# Designing a nanobody against Csm2

Csm2 is a small bacterial protein of type III-A CRISPR interference complexes. The site considered here is a mostly helical surface with an adjoining loop.

Target sequence: MTVFNLWKDREKGLIDPLLFSETAEKFAREIGGEGKKGRNLNKGTQLRRFFDEIVRLQSQAKNDAEKWSNLLPYIHMLVSKAAYAEGRKLVSSSFVDLIKSGINQIETPRDLNVFTNFFESFMGFYKLYGPN

Starting nanobody, the binder: DVQLQASGGGSVQAGGSLRLSCVASQNILEFHLMGWYRQVPGSQRERVALIAPRFTNYAGSVEGRFTISRDNAKNSIYLQMNNLKPEDSAVYYCRAISKRQYWGQGTQVTVSS

Residues are numbered sequentially along each chain, not by an antibody scheme. All structures and effects on binding here come from computation rather than experiment.

The site spans the target's P17 to E25 and N117 to Y129, and faces the binder's three CDR loops and part of its framework. Every swap is in the binder. Each variant is compared with the parent, the best design so far.

## The CDR loops and the target helices

Problem: What does L33I/R54S, in CDR1 and CDR2, do to the starting design?

Solution: It is predicted to bind far better and becomes the parent. L33 touched only the target's F125, whereas the branched I33 also reaches S121 and G124. S54 gives up arginine's salt bridge to the target's E120 and its contact with V55, but hydrogen-bonds to E120 through both backbone and side chain. Either swap could drive the gain.

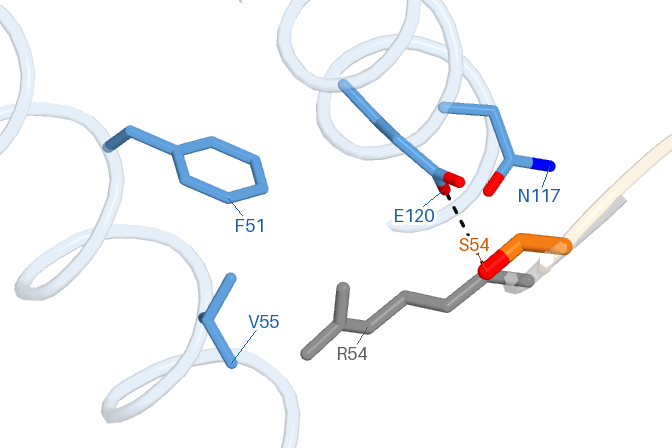
R54S near the target's V55 and E120, with the old side chain gray, the new one orange and target residues blue. Throughout, dashed lines are the polar contacts of just the one model drawn; a bond that most other predictions lack is treated as absent in the text.

Problem: How does L50Q/Q101Y, in CDR2 and CDR3, fare?

Solution: The modelled interaction gets much weaker, and the parent stays. L50 lay against the target's S21, and Q101 against L128. The variant has no reliable placement, so added polarity at 50 and bulk at 101 are only suspects.

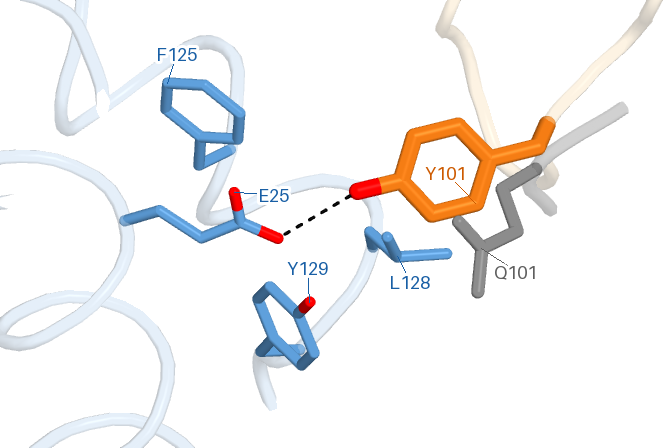
Q101Y beside the target's F125, L128 and Y129.

Problem: What follows from P53A/N57Q in CDR2 combined with I97Q in CDR3?

Solution: Predicted binding is far worse, so the swaps are dropped. P53 and N57 only grazed the target, but I97 covered its F125 and L128. An amide may suit that greasy patch poorly, though the complex is too uncertain to tell.

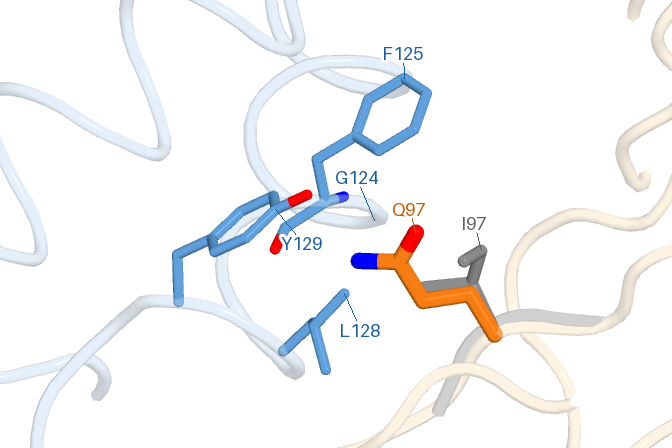
I97Q overlaid on the parent's pose, near the target's F125 and L128.

Problem: Is L50N/S54P, both in CDR2, an improvement?

Solution: No, it is predicted to bind much worse, and no dependable pose emerges. Proline has neither a backbone NH nor a hydroxyl, so it probably cannot reproduce serine's bonds to the target's E120. Asparagine also replaces the leucine resting on the target's S21.

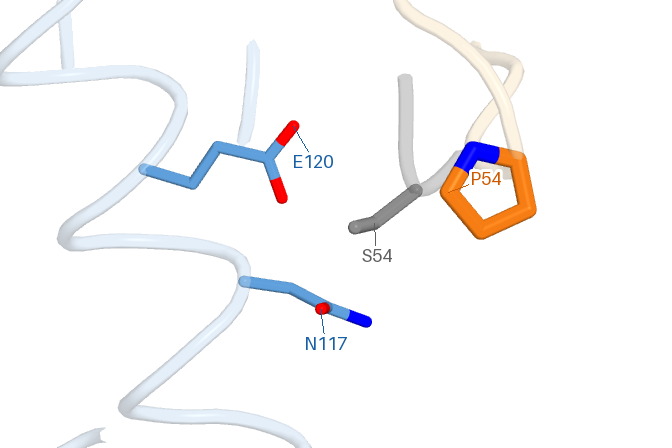
S54P superimposed on the parent's pose, with the target's N117 and E120.

Problem: What happens with I97V/Q101E in CDR3?

Solution: The modelled interaction gets stronger, making this the parent. The smaller V97 still covers the target's F125 and L128, and E101 meets L128 as glutamine did. The binder's H32 loses touch with the target's K127. These contacts do not explain the gain.

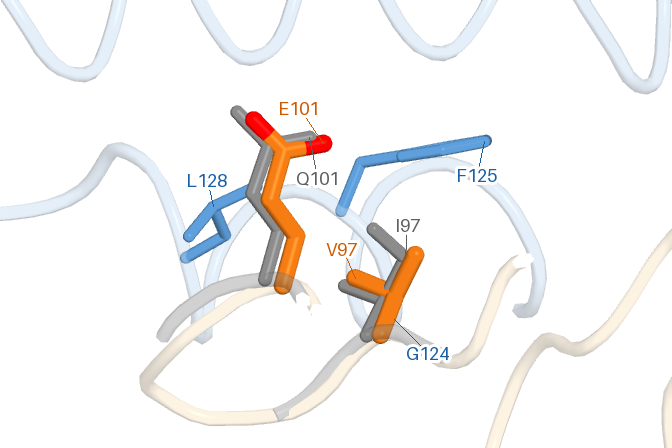
I97V and Q101E with the target's G124, F125 and L128.

Problem: I33V/E101D shortens two side chains by one carbon each. What is the effect?

Solution: The variant is predicted to bind far worse and is set aside. V33 keeps the target's G124 and F125 but misses S121, while D101 still meets L128. At the target's K127, a new backbone hydrogen bond from the binder's E30 accompanies lost contact from K99. Isoleucine's extra reach may matter.

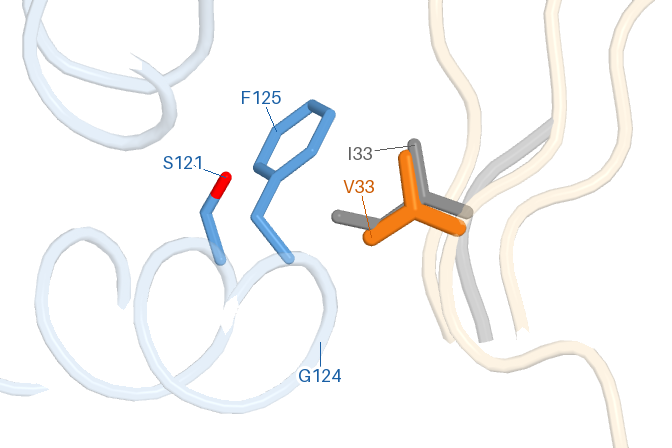
I33V facing the target's S121, G124 and F125.

## CDR2 and its neighbours across the site

Problem: How does E30I in CDR1, together with A52L/N57D in CDR2, compare?

Solution: It is predicted to bind better and takes over as parent. A52 only brushed the target's E120, whereas L52 lies against E120 and S121, plausibly filling spare room. D57 trades asparagine's hydrogen bonds to the target's P17 backbone and S21 for contact with F20, and the binder's framework R47 picks up the P17 bond. The binder's F55 leaves S121, and I30 makes no lasting contact. No single swap can be credited.

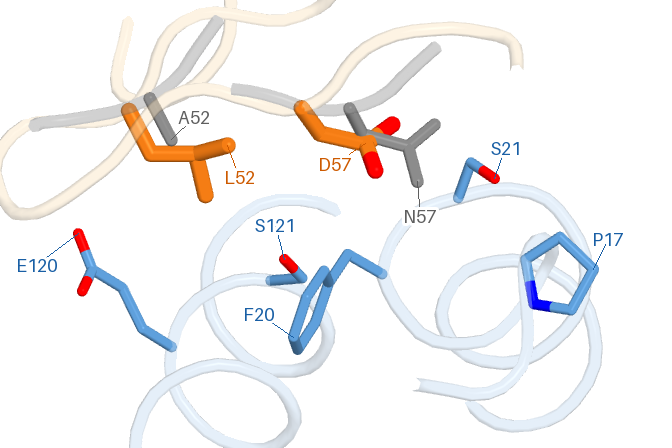
N57D and A52L among the target's P17, F20, S21, E120 and S121.

Problem: What if D57N restores the asparagine while R95S changes CDR3?

Solution: The modelled interaction weakens sharply, so the parent stands. S95 cannot replace arginine's salt bridge to the target's E25, and N57 only skims F20. The binder shifts, also breaking the bridge from its R47 to the target's E22. Since earlier parents carried N57, losing R95 is the likelier cause.

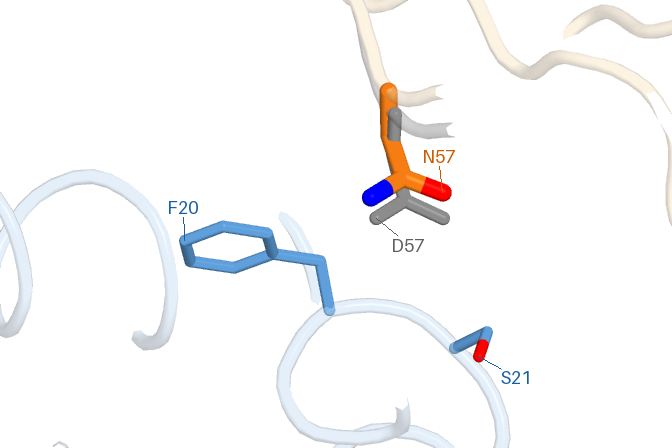
D57N next to the target's F20 and S21.

Problem: What comes of D57S plus two aromatic swaps in CDR3, K99F/E101Y?

Solution: Much worse binding is predicted, and none is kept. The old side chains met the target's F20, K127 and L128, respectively; the new ones cannot be placed with confidence. Both variants with Y101 fare badly, but neither isolates it.

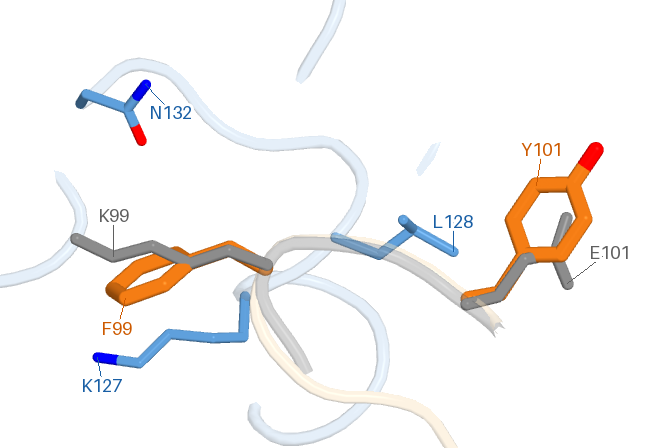
E101Y and K99F laid onto the parent's pose, near the target's K127, L128 and N132.

Problem: I33L/S54R returns two positions to their starting residues. Does that matter here?

Solution: Yes, the modelled interaction gets weaker, so I33 and S54 remain. L33 touches only the target's F125, and the binder's H32 loses G124. R54 regains the target's V55 and keeps the backbone bond to E120, but forms no salt bridge to replace serine's side-chain bond. The I33/S54 pair is again favored, with its members' shares unresolved.

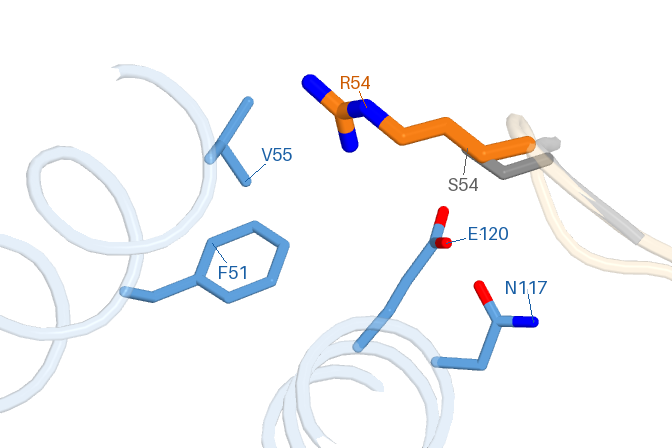
S54R with the target's F51, V55, N117 and E120.

Problem: How does the binder respond to L52F/F55Y/R95N?

Solution: It is predicted to bind far worse, and the parent is retained. Y55 adds hydrogen bonds to the target's N117 backbone and S121, but F52 loses E120 and N95 loses the E25 salt bridge. The pose moves, and the binder's R47 parts from the target's E22. As with R95S, this suggests that R95 helps fix the orientation.

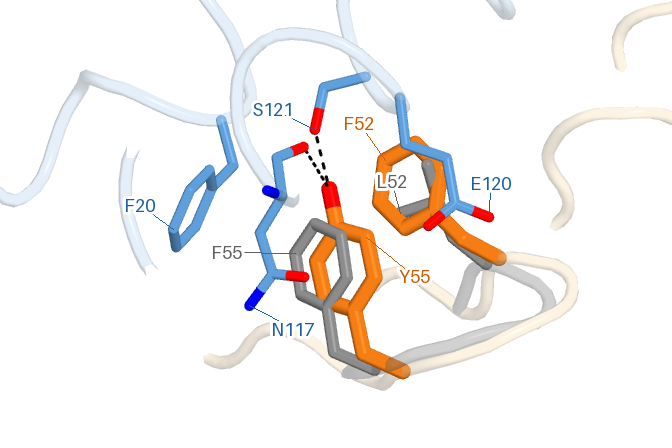
F55Y and L52F beside the target's F20, N117, E120 and S121.

## The central contacts and the flanking side chains

Problem: L50I/L52V/V97A keeps three side chains hydrophobic. What results?

Solution: Predicted binding falls steeply, and the variant is discarded. I50 still meets the target's S21, but V52 loses S121, as does the binder's I33. A97 leaves the target's F125 and only grazes L128. Hydrophobic character seems insufficient without the size to fill the space.

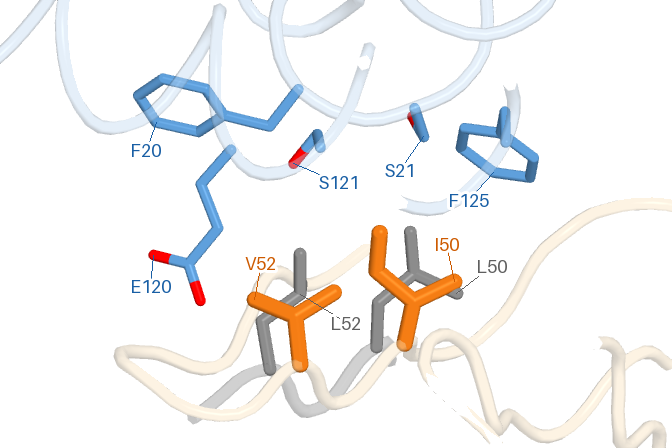
L50I and L52V near the target's S21, E120 and S121.

Problem: What does I33E/L52H do?

Solution: The modelled interaction becomes far weaker, leaving the parent in place. I33 and L52 together covered the target's E120, S121, G124 and F125. Burying a charge and a polar ring there is probably costly, though no trustworthy pose is available to show it.

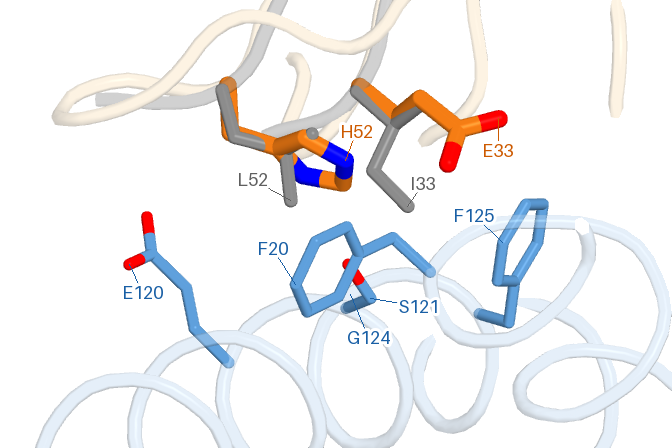
I33E and L52H overlaid on the parent's pose, by the target's E120, S121, G124 and F125.

Problem: Does F55S/D57G in CDR2 help or hurt?

Solution: It is predicted to bind much worse and is not adopted. F55 spanned the target's F20, N117 and E120; serine reaches only N117, and G57 also lets go of F20. The binder's R47 gains a salt bridge to the target's E25 but abandons its hydrogen bonds to P17 and S21. Uncovering the F20 ring likely contributes.

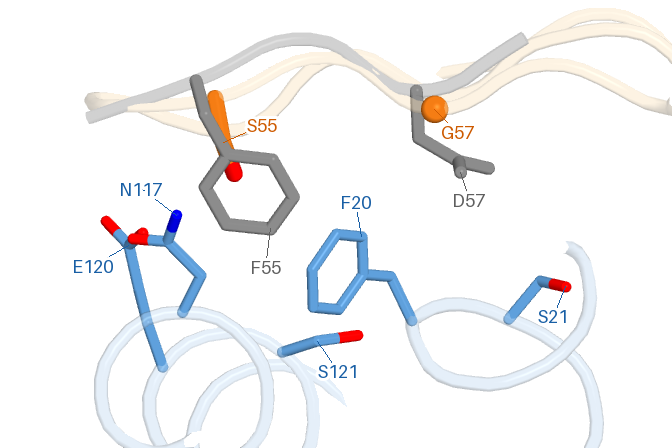
F55S and D57G with the target's F20, S21, N117 and E120.

Problem: What about L50A/R95K, which preserves the positive charge at 95?

Solution: The modelled interaction is much weaker, so the parent holds. A50 no longer reaches the target's S21, and K95 forms no steady bridge to E25. The binder shifts, and its R47 loses its hydrogen bonds to the target's P17 and S21. Arginine's reach and forked tip may matter beyond charge, although L50A could share the blame.

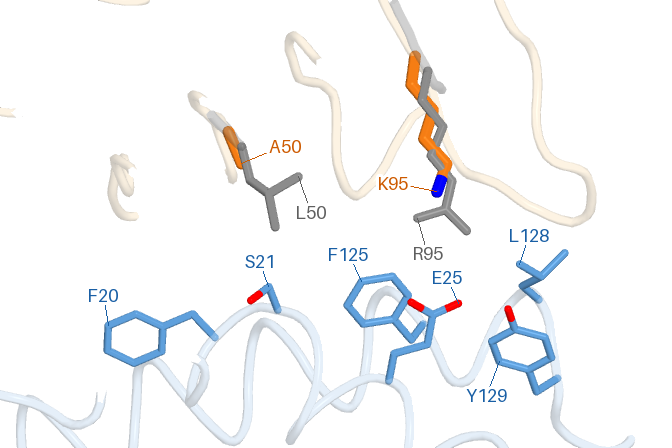
R95K and L50A near the target's S21, E25 and F125.

Problem: How does F55Y fare when paired with S98E in CDR3?

Solution: This variant is predicted to bind far worse and is not kept. Y55 retains phenylalanine's contacts and adds a hydrogen bond to the target's N117 backbone. E98 preserves serine's main-chain hydrogen bond with the target's L128. The contacts leave the loss unexplained.

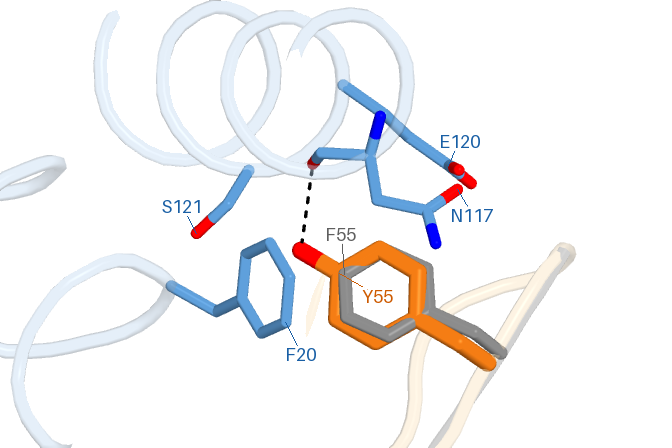
F55Y beside the target's F20, N117, E120 and S121.

## The whole interface

The best design carries E30I/L33I/A52L/R54S/N57D/I97V/Q101E. It is predicted to bind far better than the start, with a confidently modelled interface.

Final sequence: DVQLQASGGGSVQAGGSLRLSCVASQNILIFHIMGWYRQVPGSQRERVALILPSFTDYAGSVEGRFTISRDNAKNSIYLQMNNLKPEDSAVYYCRAVSKREYWGQGTQVTVSS

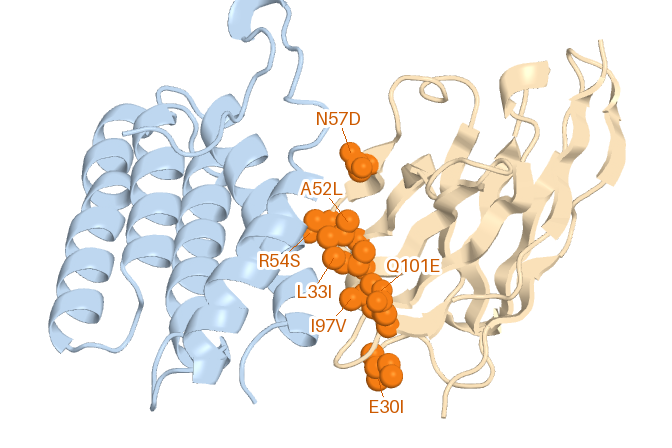
The final complex, with the target pale blue, the binder pale orange and side chains that differ from the start as orange spheres.

The predictions favor close-fitting hydrophobic side chains at the centre: the binder's I33 over the target's S121, G124 and F125, L52 against E120 and S121, L50 on S21, and V97 across F125 and L128. The binder's aromatic F55, helped by D57, covers the target's F20.

Around these, they favor arginines at binder positions 47 and 95, paired with the target's E22 and E25, and a small hydrogen-bonding serine at 54 for the target's E120. In CDR3, S98 and E101 meet the target's L128, while K99 lies along K127.

Although every swap was tested in combination, the predictions argue against replacing R95, making the central side chains polar or smaller than these, and putting proline at 54 or tyrosine at 55 or 101. An extra hydrogen bond does not by itself signal better predicted binding.